# Side-chain replacements in a nanobody against a KaiC domain-containing protein

The target is a KaiC domain-containing protein from unclassified Candidatus Bathyarchaeota.

Target sequence, possibly a single domain: MSAIQRVPTGISKLDSLIEGGFPTDSMVLVVGHPGAGKSTLAGQFVYNGAVKSGVKSVYACFAETKDTFFSNMLRFEWDFERLERERRVAVLDLAVTREAGIQTNLNSIMETMSNFKASILVIDSFTAISMALKEYIDSRVMIHLFYRFLKKSNCMSLFIIDQPWGSTAIGERVAEFMADGILHLETYFDEEGTLRRTFNIIKMRGTNHSKSTYEYEISKKGFTLLDLTKMRKP

Starting nanobody, numbered sequentially along the chain: QVQLVESGGGLVQPGGSLRLSCAASRSISDVFYMGWYRQAPGKERESVASHYFLNLKTYADSVKGRFTISRDNAKNTVYLQMNSLKPEDTAVYYCTTEYIDEERESWGQGTQVTVSS

Predicted structure:
Amino acid sequence: MSAIQRVPTGISKLDSLIEGGFPTDSMVLVVGHPGAGKSTLAGQFVYNGAVKSGVKSVYACFAETKDTFFSNMLRFEWDFERLERERRVAVLDLAVTREAGIQTNLNSIMETMSNFKASILVIDSFTAISMALKEYIDSRVMIHLFYRFLKKSNCMSLFIIDQPWGSTAIGERVAEFMADGILHLETYFDEEGTLRRTFNIIKMRGTNHSKSTYEYEISKKGFTLLDLTKMRKP
Amino acid sequence: QVQLVESGGGLVQPGGSLRLSCAASRSISDVFYMGWYRQAPGKERESVASHYFLNLKTYADSVKGRFTISRDNAKNTVYLQMNSLKPEDTAVYYCTTEYIDEERESWGQGTQVTVSS
Repeated sequence: MSAIQRVPTGISKLDSLIEGGFPTDSMVLVVGHPGAGKSTLAGQFVYNGAVKSGVKSVYACFAETKDTFFSNMLRFEWDFERLERERRVAVLDLAVTREAGIQTNLNSIMETMSNFKASILVIDSFTAISMALKEYIDSRVMIHLFYRFLKKSNCMSLFIIDQPWGSTAIGERVAEFMADGILHLETYFDEEGTLRRTFNIIKMRGTNHSKSTYEYEISKKGFTLLDLTKMRKP
Repeated sequence: QVQLVESGGGLVQPGGSLRLSCAASRSISDVFYMGWYRQAPGKERESVASHYFLNLKTYADSVKGRFTISRDNAKNTVYLQMNSLKPEDTAVYYCTTEYIDEERESWGQGTQVTVSS
């Protein structure tokens, strides 16, 4: 097996489960219900990349404003506003530019990736993009062309997918087929009514990844995988 | 297979301007991108400017602010406006395209641009 270049998440337990990190130029989905911690995981990945590896990233905020994103990340002591001033991360506020249209917002992402020479892109959330694109008759074609652009740019990308409550669908079918990796953050209440959080690596192309289910928690330290052996889902 | 024909090259003094044209034999309304590459003697071919779907334009760092890519769908033509030309811009300039329904790039024959005093 030839060595694949990888981008470490900086979350040691997760990196050990995926041969050291996400493959470069891969598209990875982070799927889960609202409140599962998807943005926390994505923010941690970007923060660690900037601080520990000097990697340049673009974080595209579609679901919430840039100021809200900064505030949320600062709760973990991840100062993205400073990282932006230091030119390590570009945070795009696409929630406030909704009236400019989805084509303009996608162009902004692509132009910023190119000008910033970023090697990592986070779309938070891709569900918001998908919903906006459905107002345009060629949304499937646009998603496909956006993906082709990312691959041509040799960019590792992380797409946040909101999973509706009560749904077992992981996401939009086109993204599932194109994705190189899928991380699933699931929340449920156990028999005793306690909230449980489970993490699975569903897919990671070119990687001998763990097939086990792990419990995770979101704390002031961010996303943490718990050192559990096995868990059963309800 | 689409035919791409470049024109507009030539000899120009430093600081001068040229406008390159690339006419396509197929409608360019269906492209994933059209763009310009260049190759100087002894160097690798490099991307200069690209015009992607959604009207995204990208430029090599060495030409930003000096070159402008544009297109005219009615004429099936993409343009490269080159201003403030420098000797290091001397190269053969190639037009390229990739259509939405094809994964193969098509290339023109190239047009020579020479910038010298």

Every structure and binding outcome described here is computed, not measured.

1. The first mutant carries L54I and L56K in CDR2. Binder Leu54 rests against target Gln103, Leu106 and Met142, and binder Leu56 against target Met110, Glu111 and Phe149. Predicted binding is impaired, so the starting design stays. No reliable pose emerges, but a branch near the backbone or a charge beside nonpolar residues could disturb the fit.

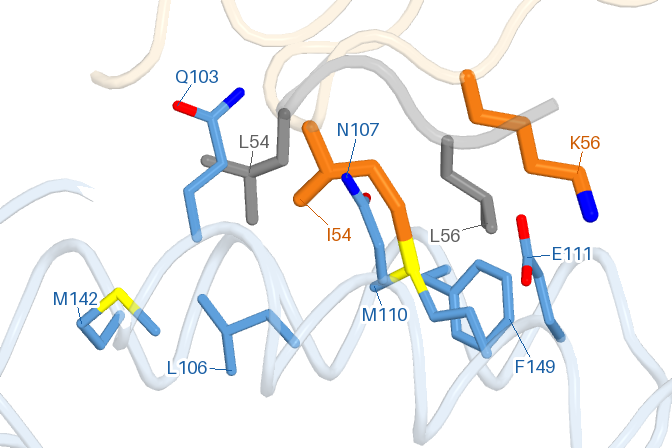
L54I and L56K with target Leu106, Met110 and Glu111, showing old side chains in gray, new ones in orange and target residues in blue. Dashes in these pictures mark polar contacts in a single prediction; the description keeps to bonds found in a majority of the models.

2. Next come F53W and L56Y. Binder Phe53 touches target Met110 and Leu145, sharing the methionine with binder Leu56. The pair presumably makes the binder inferior to the starting design, and is dropped. The model cannot place this mutant with confidence. Both side chains grow, so crowding is a plausible cause.

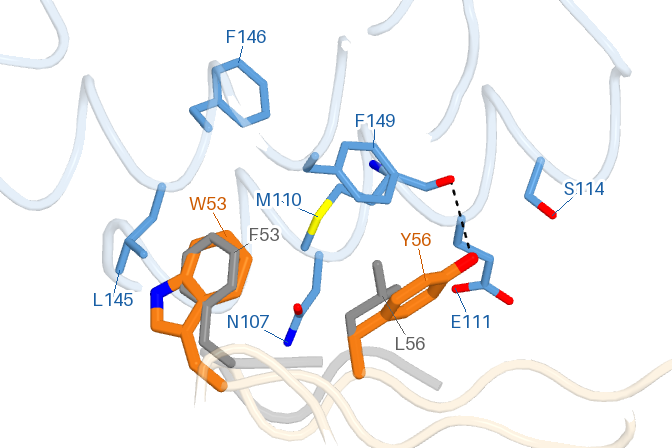
F53W and L56Y with target Met110, Leu145 and Phe149.

3. This mutant combines Y52W and T58I. Binder Tyr52 lies against target Phe149 and Lys152, while binder Thr58 only grazes target Ser114. Grafting these onto the starting design greatly improves its predicted grip, and both are carried forward. Trp52 keeps the tyrosine's partners, and Ile58 settles against target Ser114 and Phe149, while binder Leu56 leaves that ring. A broader aromatic and a nonpolar replacement for threonine probably cover this patch better, though neither can be credited alone.

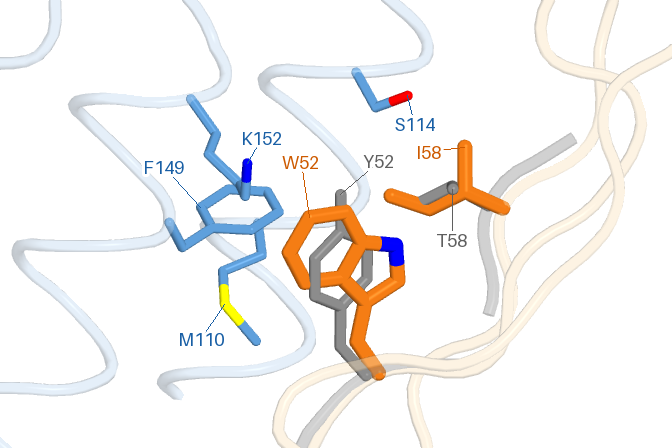
Y52W and T58I with target Met110, Ser114, Phe149 and Lys152.

4. Y33Q and L54H alter binder Tyr33, which leans on target Lys152, and binder Leu54, beside target Gln103, Leu106 and Met142. The mutant is predicted to bind far more loosely than the best design so far. Gln33 finds no steady partner, and His54 loses target Leu106 while keeping the backbone hydrogen bond to target Asn107. Removing the ring from the lysine, or putting a polar ring into a largely nonpolar site, may be responsible.

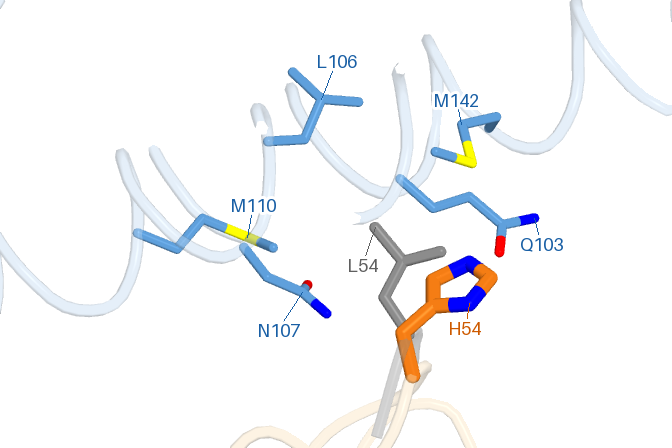
L54H with target Gln103, Leu106, Asn107 and Met142.

5. Here L56Y is paired with I100E. Binder Leu56 now contacts target Asn107, Met110 and Glu111. In CDR3, Ile100 touches target Leu145 and hydrogen-bonds through its backbone to target Arg148. In the prediction, this binder falls far short of the best design so far. Its pose is uncertain, but bulk at 56 and a carboxylate beside a target leucine are both reasonable suspects.

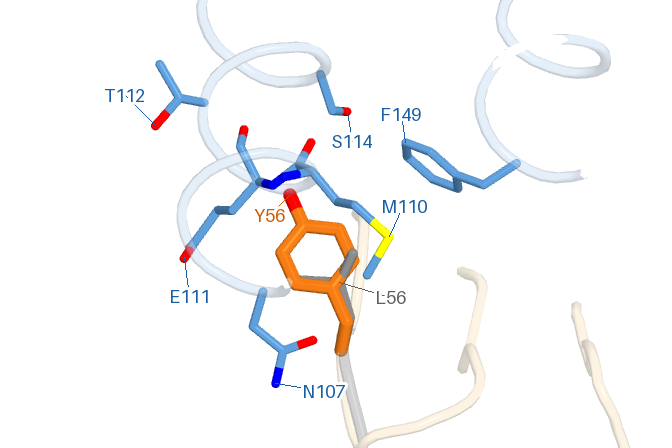
L56Y laid onto the earlier design's pose, with target Asn107, Met110 and Glu111.

6. F32I and I100L change two neighbors of target Leu145. Phe32, in CDR1, also covers target Arg148 and Phe149. Modelled binding is severely impaired. Ile32 does not reach target Phe149, and Leu100 shifts to target His144. Binder Ile58 also leaves the phenylalanine, and binder Lys64 and Tyr99 lose hydrogen bonds to the target. Both replacements remain hydrophobic, so shape seems to matter here.

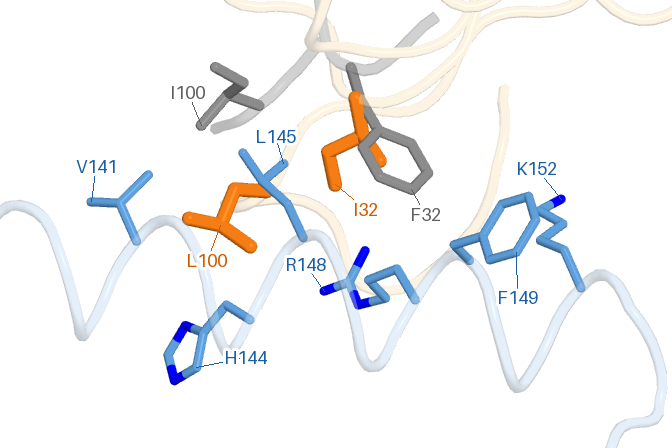
F32I and I100L with target His144, Leu145, Arg148 and Phe149.

7. The replacements are L56N and E102Q. Binder Leu56 meets target Asn107, Met110 and Glu111, and binder Glu102 just brushes target Arg148. They presumably leave the binder on par with the best design so far, and are not kept. Asn56 hydrogen-bonds to target Asn107, the Gln102 backbone bonds to target Arg148, and binder Trp52 gains target Met110. These gains may be offset as binder Phe53 leaves target Met142 and binder Glu103 releases target His144.

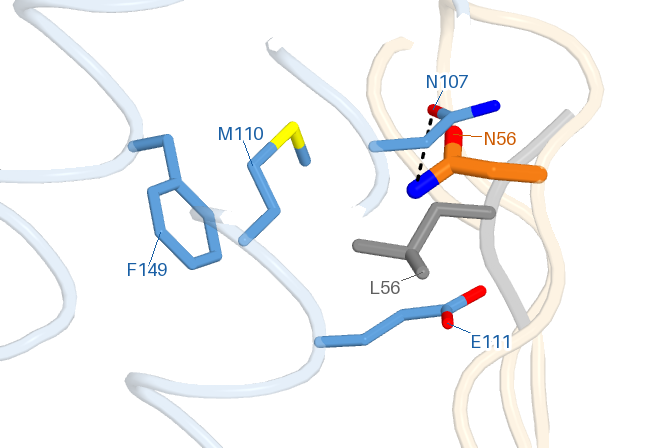
L56N with target Asn107, Met110, Glu111 and Phe149.

8. Y33F removes the hydroxyl from the binder ring on target Lys152, and L56R replaces the leucine beside target Met110 and Glu111. Together they greatly loosen the predicted grip. No dependable pose is available to interpret. The nearby target glutamate apparently does not make a long, charged residue welcome at 56, although the lost hydroxyl could also contribute.

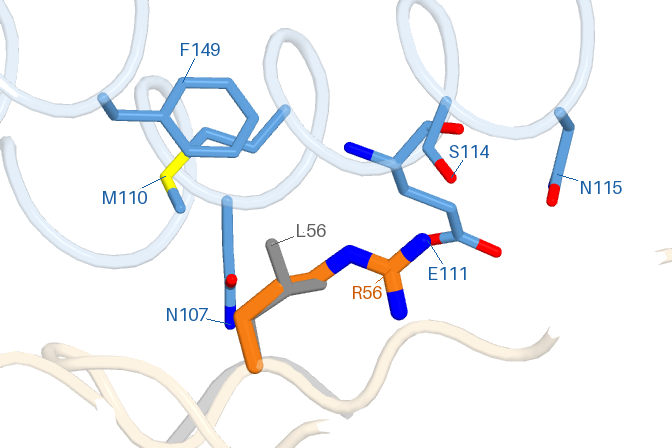
L56R with target Asn107, Met110 and Glu111.

9. F32Q and I100Q put amides in place of binder Phe32 and Ile100, which both contact target Leu145 and Arg148. The mutant is expected to bind much more weakly than the best design so far. Its placement is unresolved, but glutamines are probably poor cover for the nonpolar surface around target Leu145.

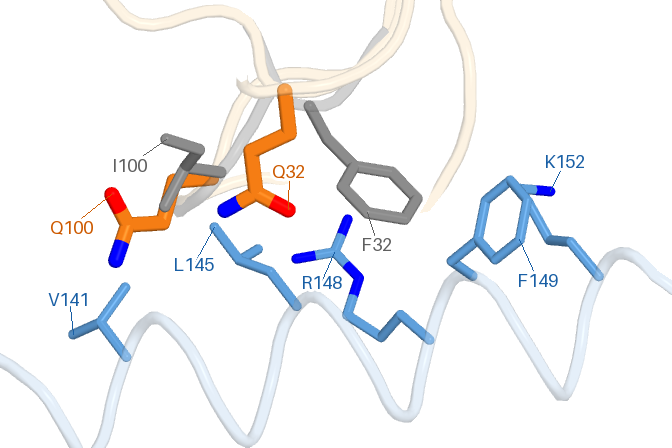
F32Q and I100Q laid onto the earlier design's pose, with target Leu145, Arg148 and Phe149.

10. L56D adds a charge where binder Leu56 touches target Asn107, Met110 and Glu111. E103R reverses that of binder Glu103, which forms a salt bridge with target Arg148 and a hydrogen bond with target His144. This binder is computed to underperform the best design so far by a wide margin. There is no trustworthy pose, but each replacement would face a like charge, suggesting repulsion.

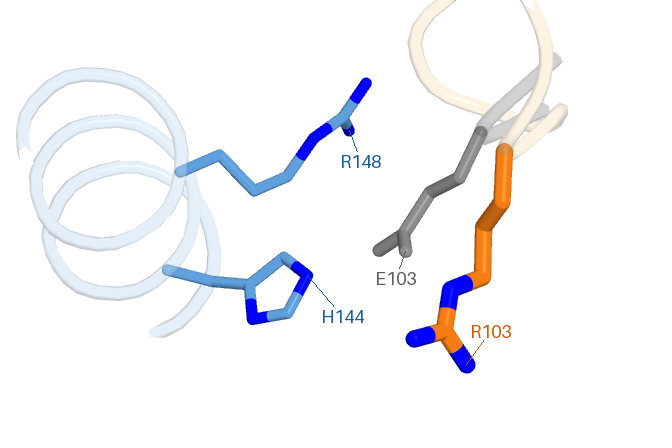
E103R laid onto the earlier design's pose, with target His144 and Arg148.

11. W52F and E102Q change binder Trp52, against target Phe149 and Lys152, and binder Glu102, at the fringe of target Arg148. Computed binding is impaired. Phe52 retains both partners, and Gln102 adds a backbone hydrogen bond to the arginine. Since E102Q also appears in the neutral seventh mutant, the smaller ring at 52 is the likelier cause.

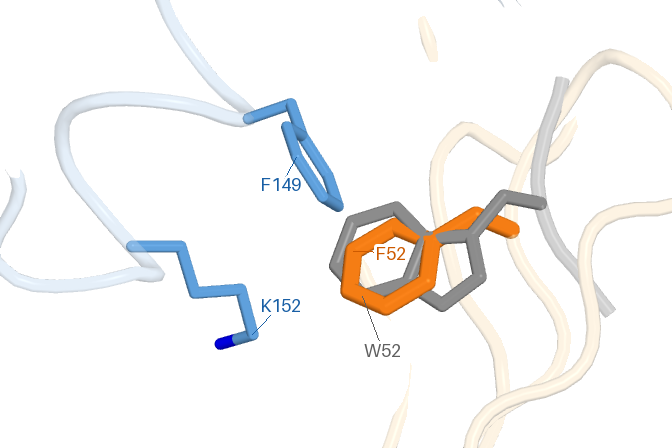
W52F with target Phe149 and Lys152.

12. L54F and I100Y introduce rings at binder Leu54, against target Gln103, Leu106 and Met142, and binder Ile100, against target Leu145. They make the modelled binder inferior to the best design so far. Both new residues keep the old partners, so their own contacts do not explain this. The extra bulk may shift their neighbors, as binder Phe53 trades target Met142 for Phe149, which binder Ile58 loses.

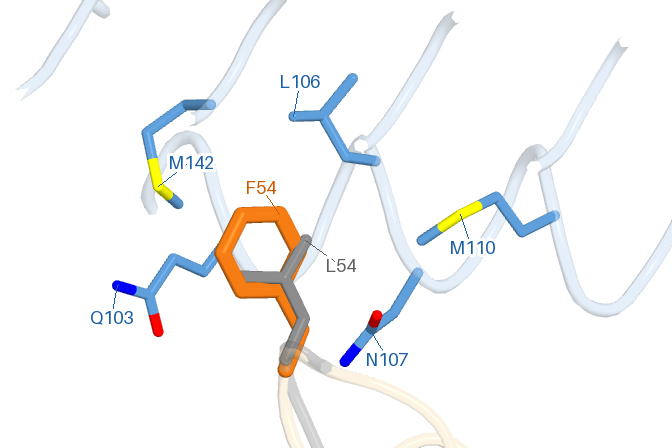
L54F with target Gln103, Leu106 and Met142.

13. This mutant has N55Y and Y99F. Binder Asn55 scarcely reaches target Gln103, and binder Tyr99 makes a backbone hydrogen bond to target Arg148. Adding the pair to the best design so far sharply weakens its predicted hold. No convincing pose results, and the earlier contacts do not explain so large a loss.

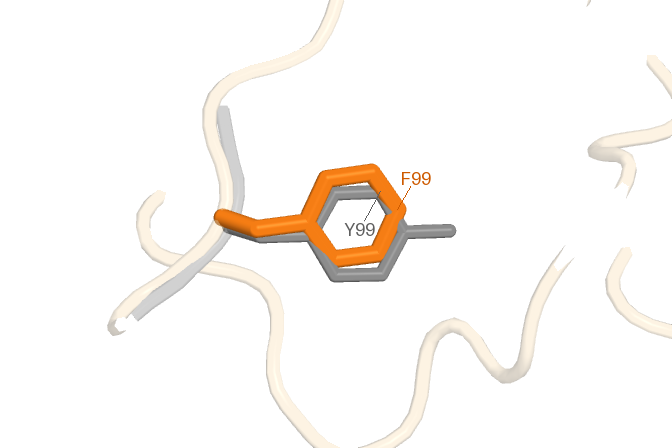
Y99F, with no target residue close enough to be drawn.

14. N55G and L56A shorten binder Asn55, in marginal contact with target Gln103, and binder Leu56, against target Asn107, Met110 and Glu111. The mutant is predicted to bind more tightly than the best design so far, and both replacements are carried forward. Gly55 skims target Asn107, while Ala56 keeps the leucine's partners and adds a backbone hydrogen bond to that asparagine. The backbone of binder Lys57 now bonds to target Glu111 and binder Trp52 gains target Met110, though binder Glu103 loses its bond to target His144. Smaller residues probably let the loop's backbone settle against the helix.

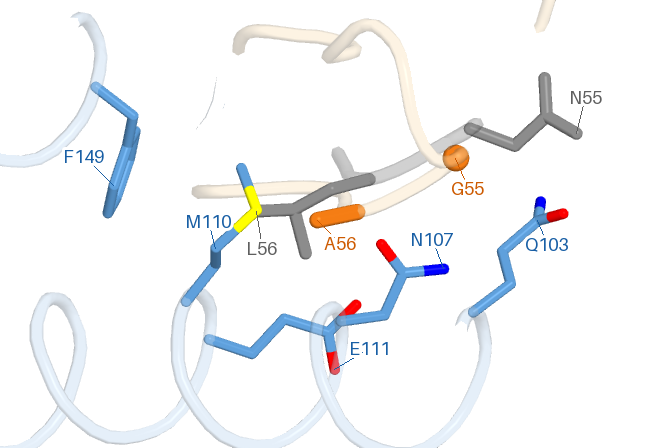
N55G and L56A with target Gln103, Asn107, Met110 and Glu111.

15. L54A and E102G trim binder Leu54, against target Gln103, Leu106 and Met142, and binder Glu102, whose backbone now bonds to target Arg148. This binder roughly matches the best design so far in predicted binding, and is not kept. The leucine's packing disappears, as does that of binder Glu103, but backbone bonds to target Asn107 and Arg148 survive. Those bonds may matter more than the trimmed side chains.

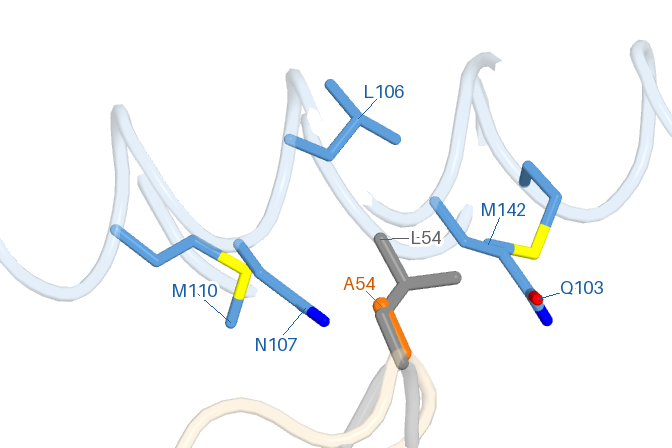
L54A with target Gln103, Leu106, Asn107 and Met142.

16. F32Y and Y99W enlarge binder Phe32, on target Leu145, Arg148 and Phe149, and binder Tyr99, backbone-bonded to that arginine. Predicted binding is heavily impaired. Tyr32 hydrogen-bonds to the target backbone at Leu145 and Phe149 and reaches target Lys152, but neither it nor binder Ile58 now packs against the phenylalanine. Trp99 loses the backbone bond. The new polar contacts apparently fail to repay these losses.

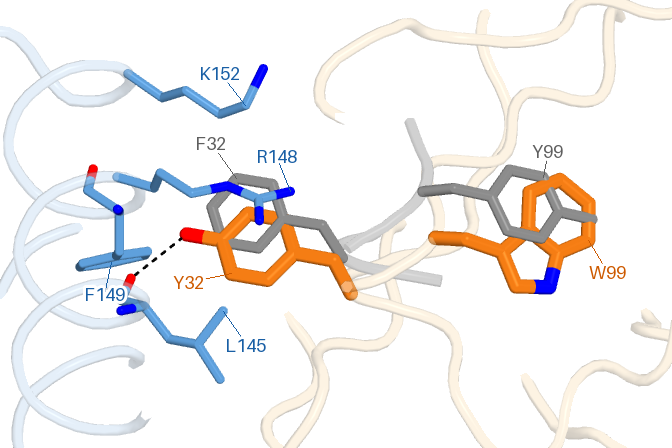
F32Y and Y99W with target Leu145, Arg148, Phe149 and Lys152.

The best design overall is mutant 14, carrying Y52W, N55G, L56A and T58I. It is predicted to bind far better than the starting design, with moderate confidence in the modelled interface.

Final sequence: QVQLVESGGGLVQPGGSLRLSCAASRSISDVFYMGWYRQAPGKERESVASHWFLGAKIYADSVKGRFTISRDNAKNTVYLQMNSLKPEDTAVYYCTTEYIDEERESWGQGTQVTVSS

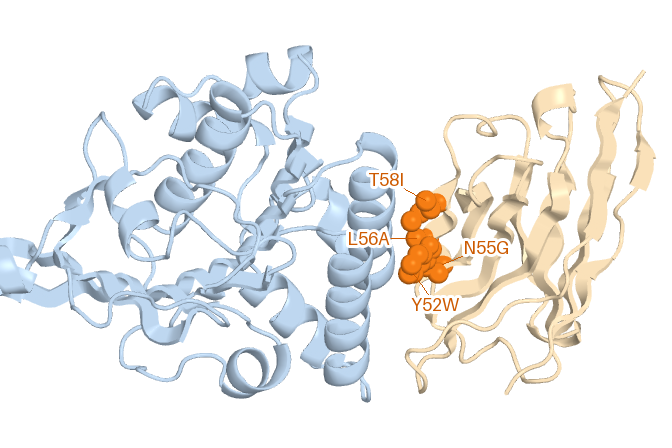
The final complex, with the target pale blue, the binder pale orange and side chains that differ from the start as orange spheres.

The predictions favor a binder that covers the target's helical patch of Met110, Leu145 and Phe149 with well-fitted nonpolar side chains: Phe32, Trp52, Phe53, Ile58 and Ile100. Beside these, they favor small residues at binder 55 and 56, with the CDR2 backbone hydrogen-bonding to target Asn107 and Glu111. At the edges, binder Tyr33 rests on target Lys152, binder Glu98 pairs with target Arg148 and Lys152, and the CDR3 backbone also holds that arginine. Framework Asp61 and Lys64 meet target Lys117 and Asn115, although their importance is untested. Binder positions 54 and 102 tolerate trimming.

The predictions disfavor bulk or charge at binder 56, rings at 54, a smaller ring at 52, a positive charge at 103, and the replacements tried at 32, 33, 53, 99 and 100. Because every mutant changes two residues, each single-position preference remains an inference.